Side chains for a nanobody against a helical face of a bacterial monooxygenase

The chemical problem at this site was to cover a patchy hydrophobic surface while accommodating the charges around it. The target, a bacterial antibiotic biosynthesis monooxygenase, presented helices on which leucine, alanine and valine lay among acidic and other polar side chains. The effects described here come from a structural model, so structures and outcomes alike are plausible predictions that nobody has measured.

Target: MLLIIAVIKMKALPEKCLELKQTPLALIEPTRNEKGCLSFDVLRDIEHENCFTLLHQWMSRESLDKYLCSDPFAVLKGTSSLLISPPQIMINTVSESLGLQCWWGRWMK

Starting nanobody: QVQLQESGGGLVQAGGSLRLSCAVSGISISRLLTYWYRQAPGKQRELVAIIFTSGDTFYADSAKGRFTISRDNTKNTVYLQMDNLKPEDTAVYYCNAVDEDEIYWGQGTQVTVSS

The two are predicted to dock like this:
Amino acid sequence: MLLIIAVIKMKALPEKCLELKQTPLALIEPTRNEKGCLSFDVLRDIEHENCFTLLHQWMSRESLDKYLCSDPFAVLKGTSSLLISPPQIMINTVSESLGLQCWWGRWMK
Amino acid sequence: QVQLQESGGGLVQAGGSLRLSCAVSGISISRLLTYWYRQAPGKQRELVAIIFTSGDTFYADSAKGRFTISRDNTKNTVYLQMDNLKPEDTAVYYCNAVDEDEIYWGQGTQVTVSS
Repeated sequence: MLLIIAVIKMKALPEKCLELKQTPLALIEPTRNEKGCLSFDVLRDIEHENCFTLLHQWMSRESLDKYLCSDPFAVLKGTSSLLISPPQIMINTVSESLGLQCWWGRWMK
Repeated sequence: QVQLQESGGGLVQAGGSLRLSCAVSGISISRLLTYWYRQAPGKQRELVAIIFTSGDTFYADSAKGRFTISRDNTKNTVYLQMDNLKPEDTAVYYCNAVDEDEIYWGQGTQVTVSS
């Protein structure tokens, strides 16, 4: 299974920051309920209050592609008018995923 | 403190209409993004409609053309008008809202559409 990590970075127009914050928060439940969604997190940049990052994890490229055709994603696309510039989007295929157990042994030595 | 109370659910024949209400206390709906979810038995919750603080709206594909979300700021209430109801619209309908930091959840109102 190859994990897909999608990162979407958005910078709101100053007067649209509230709506940009509210919209992804309303999408948490429906996005997490999409088939193949392993996680969906809404993150705010502490240094830049108008900057938001959506961090997604998907079981497969097929599940991500299906989400891109979904109602929750359609709502998210509608936020482009709230942004200073187009969102920065990065889709990564994970070739290796290491958990705390792999690290802990090395750390303790 | 902040409370969302749904009402207006019930039993209706296919083709009929219902109007759901979401009365909000503790905060002005003009500051909220408000949305309706529904959950049918044995199914995942699904988005139905959103009304943004701007007054703009969004509808899920299953709701387009049949449902209308609206609000009355003087009554601090959000509405979902549901027309041409179908048996597959049978679900518990939840009113939810987001302010700056918090998501508020309603308790749900049952809608049952008989064939």

Numbering runs sequentially along each chain and follows no antibody scheme. At the start, the binder's CDR1 and CDR3 gathered around target Q22, L25 and A26, CDR2 reached from target E19 to V75, and the framework met target E29 and P30. Each round edited the parent sequence, meaning the best binder so far.

Round 1 introduced T53I in CDR2, and the predicted verdict was an improvement. Threonine had only grazed target Q22, whereas isoleucine rested against target L18 and E19. Its larger, nonpolar side chain probably covered the leucine and the carbon stem of the glutamate. The edit was kept.

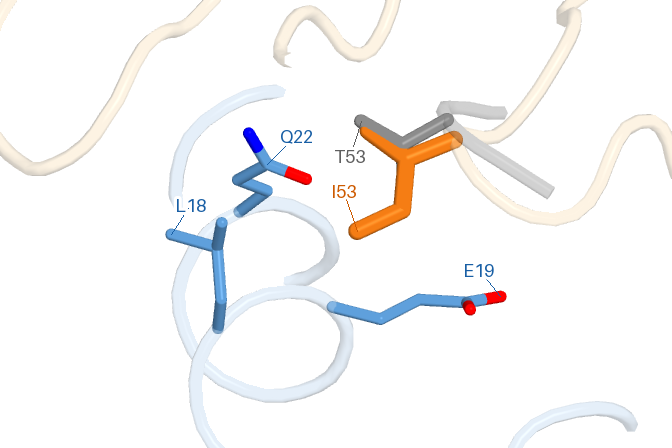
T53I near target L18, E19 and Q22, with the old side chain gray, the new one orange and target residues blue. In every panel, a dashed line is a polar contact in that particular model; some don't hold up in repeat predictions, and the text doesn't count them.

With F52H+D56S+F58W in round 2, the binder was predicted to hold the target more firmly. Within CDR2, H52 kept contact with target E19 but gave up T23, and W58 kept target D71 and V75 but gave up A74. S56 brushed target E19, to which binder S54 gained a hydrogen bond. Binder D61 left target D71, losing a backbone hydrogen bond but also a like-charge encounter. Less crowding of acids may have helped, though no edit could be credited alone. All three were carried forward.

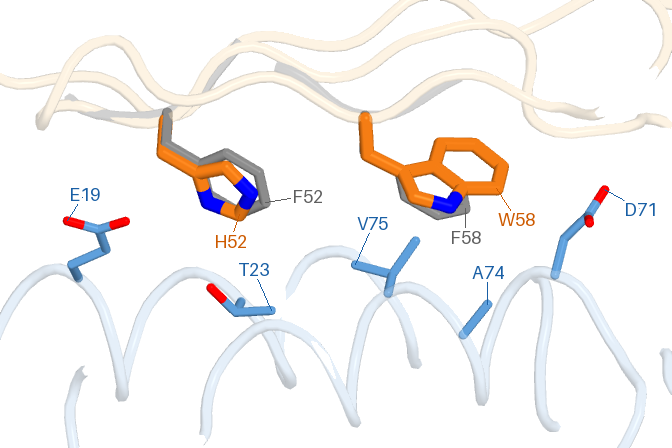
F58W and F52H with target E19, T23, D71, A74 and V75.

Round 3 examined Y35N+H52A+S54Q+D101N, and predicted binding was greatly diminished. No reliable complex emerged, so only the old contacts offered clues. The edits shrank the rings lying on target A26 and E19, altered the hydrogen-bond partner of E19, and removed the charge that paired CDR3 with target K21.

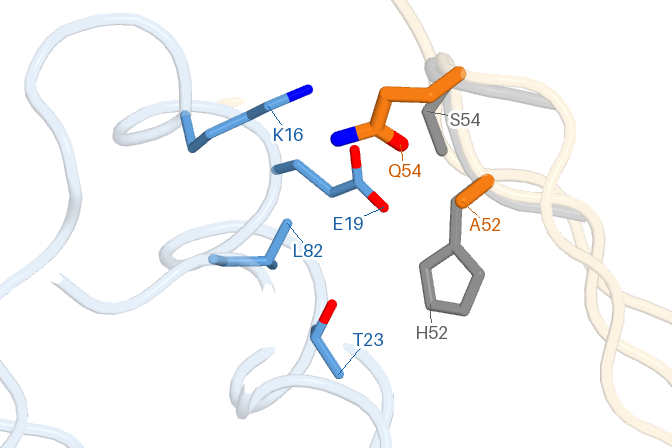
S54Q and H52A laid onto the earlier pose, with target K16, E19, T23 and L82.

For L33H+I53L+E100Q+D101E in round 4, computed affinity fell far below that of the parent sequence. The model could not place this variant with confidence. Binder L33 had fitted against target Q22, T23 and A26, where a polar ring may have been awkward. The other edits were chemically mild, but all affected residues touching target L18 or K21.

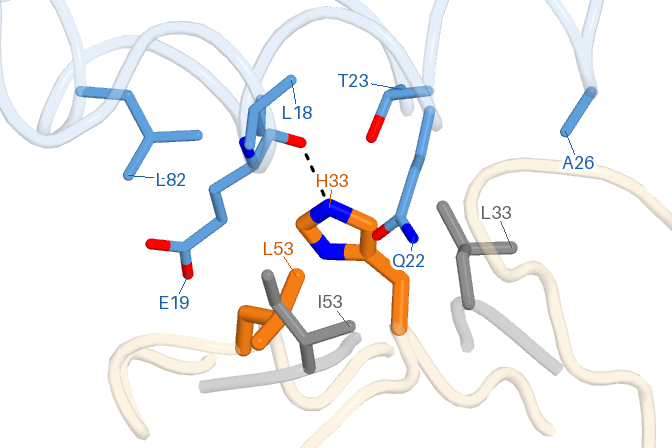
L33H and I53L with target L18, E19, Q22, T23 and A26.

In round 5, the predicted change in binding for D99Q+E100P+I103T was a large decrease. The binding geometry was uncertain. In CDR3, D99 and E100 had made hydrogen bonds involving backbone atoms with target Q22 and K21. Proline restricts the backbone and lacks an amide hydrogen, so it may have disturbed that arrangement.

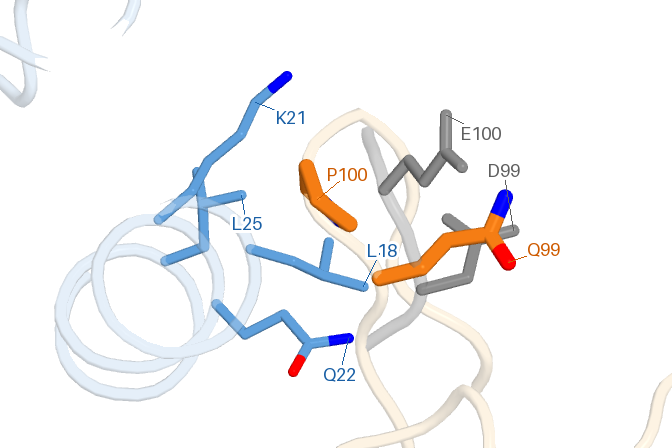
E100P and D99Q laid onto the earlier pose, with target L18, K21, Q22 and L25.

When round 6 introduced L33Y+Y35D+W58N+D99L, the forecast was severe impairment. No dependable pose was found. The edits put a charge where tyrosine had covered target A26, added bulk beside it, and removed the large ring from target V75, any of which could have spoiled the packing.

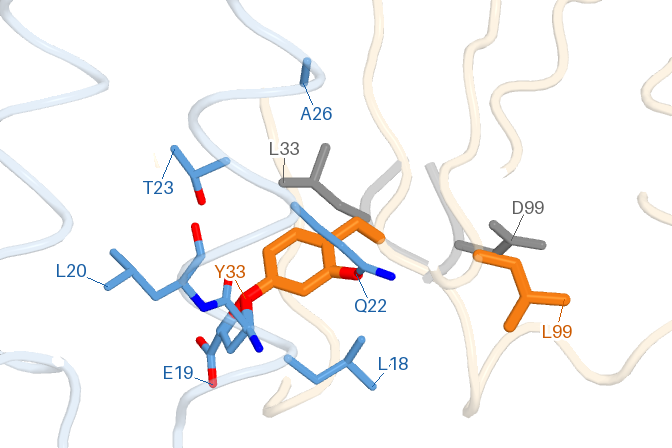
L33Y and D99L with target L18, E19, Q22, T23 and A26.

With Y35R alone in round 7, the modelled binder held the target far less firmly. Its placement was unresolved, but the loss belonged to a single CDR1 edit. Tyrosine had lain against the methyl group of target A26, and a flexible, charged arginine was presumably a poor substitute on that nonpolar spot.

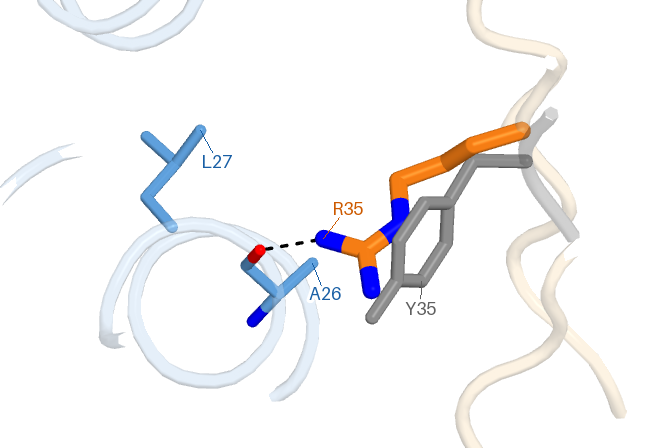
Y35R with target A26 and L27.

Round 8 tested S54F+D99I+E100F+D101N, which sharply reduced predicted binding. There was no trustworthy pose to inspect. The edits removed the hydroxyl near target E19 and three CDR3 acids near target K21 and Q22, suggesting that added hydrophobic bulk did not compensate for lost polar groups.

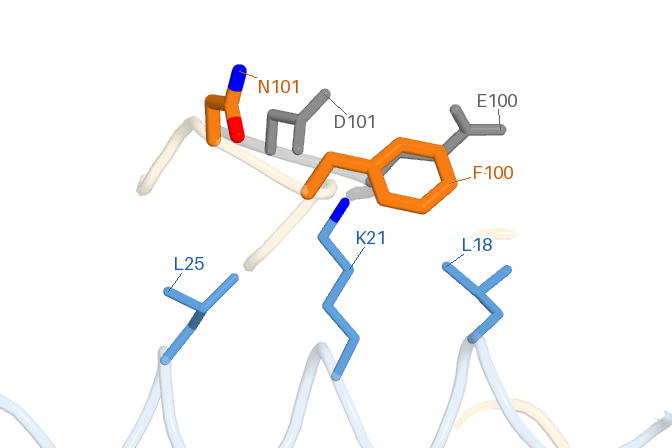
E100F and D101N laid onto the earlier pose, with target L18, K21 and L25.

Expected affinity for L32I+I53M+D99E in round 9 was far lower than for the parent sequence. The variant had no convincing placement. Binder L32 had only skimmed target Q22, D99 had hydrogen-bonded to it, and I53 had covered target L18. Each edit preserved polarity and charge, and the old contacts did not explain so large a loss.

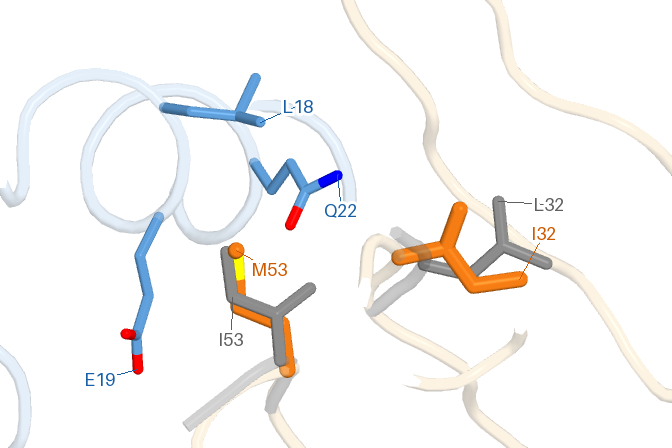
I53M and L32I with target L18, E19 and Q22.

In round 10, S30T+T34V+E102T+I103V gave an increase in predicted binding. Positions 30, 34 and 102 made no lasting target contact before or after. V103 settled against target L25, which isoleucine had barely reached, and framework Y37 gained packing and a hydrogen bond with target E29. A smaller side chain making better contact suggested a slight reseating of the binder, though the cause was not isolated. All four edits joined the parent sequence.

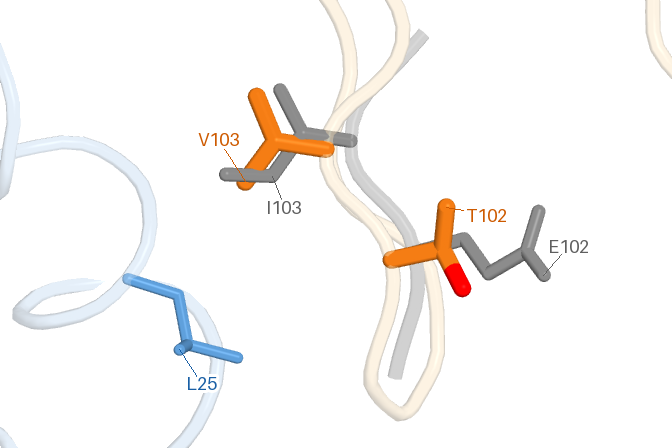
I103V and E102T with target L25.

Round 11 introduced S54W, and the predicted verdict was a large impairment. Tryptophan lay against target E19 and L82, but the serine's hydrogen bond to E19 disappeared, as did binder H52's contact with that residue. This single edit suggested that a small hydrogen-bond donor served the glutamate better than a broad ring.

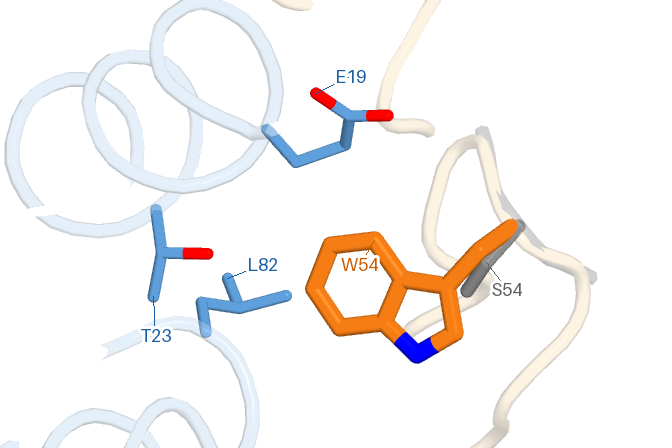
S54W with target E19, T23 and L82.

With L32I+L33I+Y35W+D101Y in round 12, the binder was expected to grip much less firmly. W35 spread across target T23, A26, L27 and V75, I33 shifted from target A26 toward E19, and Y101 touched target K21 and hydrogen-bonded to target R44. However, binder Y37 lost target E29 and bonded to the backbone of A26 instead, while binder Q44 lost its hydrogen bond to target N33. The new contacts may have come at the cost of the framework's fit.

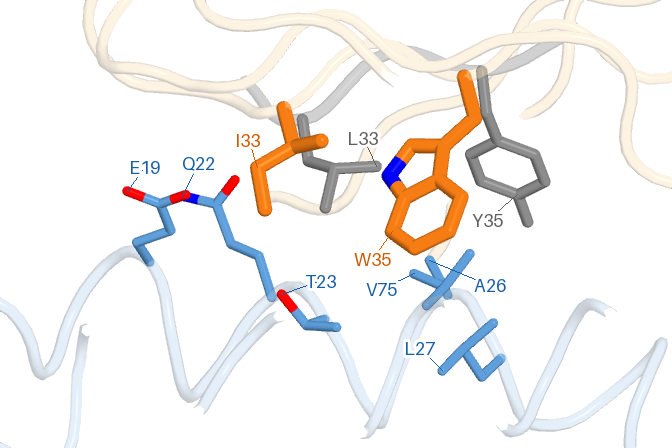
L33I and Y35W with target E19, Q22, T23, A26, L27 and V75.

Round 13 examined H52F+I53A+S56D+W58F, and computed binding was strongly diminished. These edits undid round 2 and shortened position 53, which lost target L18 and E19. F58 regained target A74, but F52 made only glancing contacts. Binder D61 returned beside the like-charged target D71, while binder Y37 lost its hydrogen bond to target E29 and binder L47 left target P30 and P72.

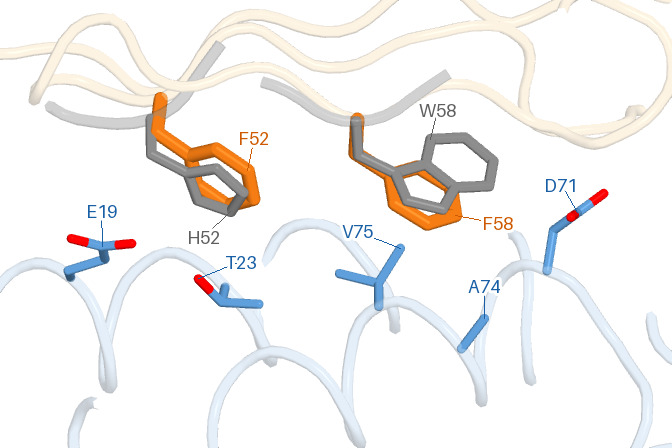
W58F and H52F with target E19, T23, D71, A74 and V75.

For H52L+W58F+V103I in round 14, predicted affinity dropped far below that of the parent sequence. L52 still touched target E19, but F58 kept only target V75, and I103 withdrew to the edge of target L25. The framework hydrogen bonds to target E29 and N33 were lost, and binder D61 again approached target D71. Since that approach accompanied F58 in both rounds, tryptophan may have helped keep the acids apart.

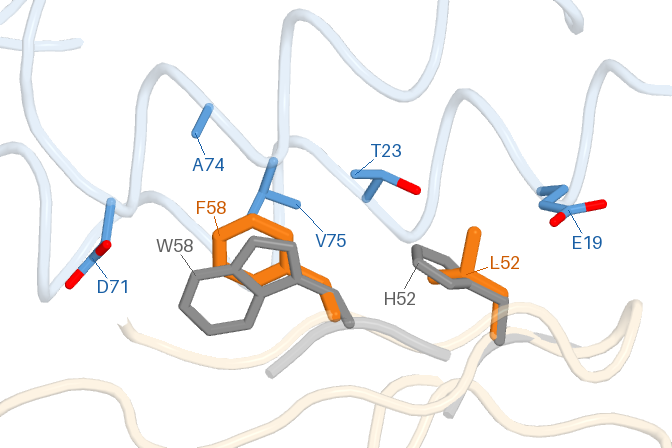
W58F and H52L with target E19, T23, D71, A74 and V75.

In round 15, R31N+I53V+S54A+V98I brought a steep decrease in modelled binding. The pose was too uncertain to read. Binder R31 and V98 had both hydrogen-bonded to target Q22 through backbone atoms, and V98 had also fitted against target L25 and A26. Crowding there, a shorter reach toward target L18, or loss of the hydroxyl at target E19 could each have contributed.

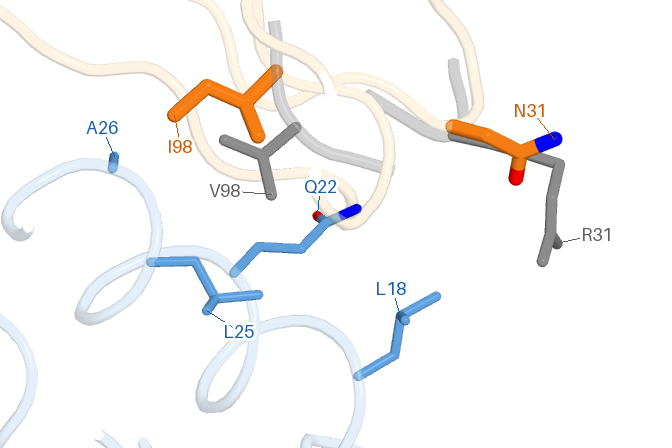
V98I and R31N with target L18, Q22, L25 and A26.

When round 16 introduced Y35R+S56W+W58Y, the prediction was a large impairment. No well-defined complex resulted. Y35R had been enough to cause such a loss in round 7, so little could be concluded about added bulk near target E19 or a smaller ring on target V75.

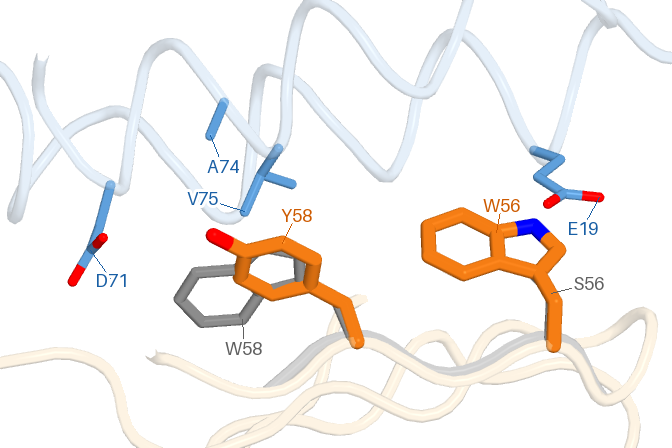
W58Y and S56W laid onto the earlier pose, with target E19, D71, A74 and V75.

The best design overall came from round 10 and carried S30T+T34V+F52H+T53I+D56S+F58W+E102T+I103V. It had a confidently modelled interface and was predicted to bind far better than the start.

Final nanobody: QVQLQESGGGLVQAGGSLRLSCAVSGISITRLLVYWYRQAPGKQRELVAIIHISGSTWYADSAKGRFTISRDNTKNTVYLQMDNLKPEDTAVYYCNAVDEDTVYWGQGTQVTVSS

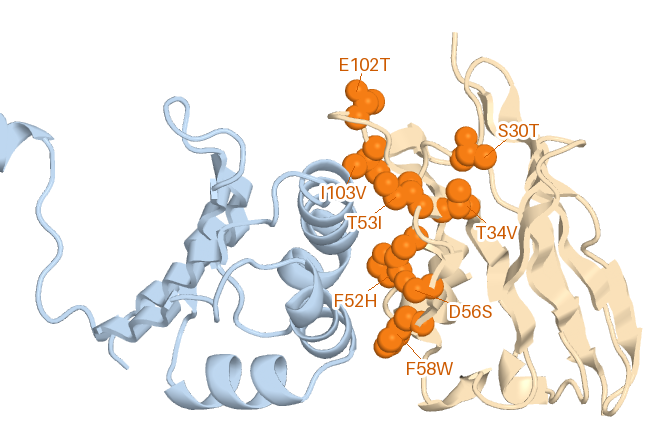
The whole final complex, with the target pale blue, the binder pale orange and side chains that differ from the start as orange spheres.

For this target, the predictions favored closely fitted packing on the nonpolar spots: binder I53 on target L18, binder L33, Y35, V98 and V103 around target L25 and A26, and binder I50 and W58 on target V75. At target E19 they favored a small donor, binder S54, with H52 alongside. The best design also kept backbone hydrogen bonds from binder positions 31, 98, 99 and 100 to target Q22 and K21, and a framework in which Y37, R45 and W105 met target E29, Q44 met target N33, and L47 covered target P30 and P72. The clearest things to avoid were arginine at binder position 35 and tryptophan at 54, each tested alone. On weaker evidence from combined edits, the predictions also disfavored reworking positions 98 to 101, bringing an acid close to target D71, and adding bulk that displaced the framework.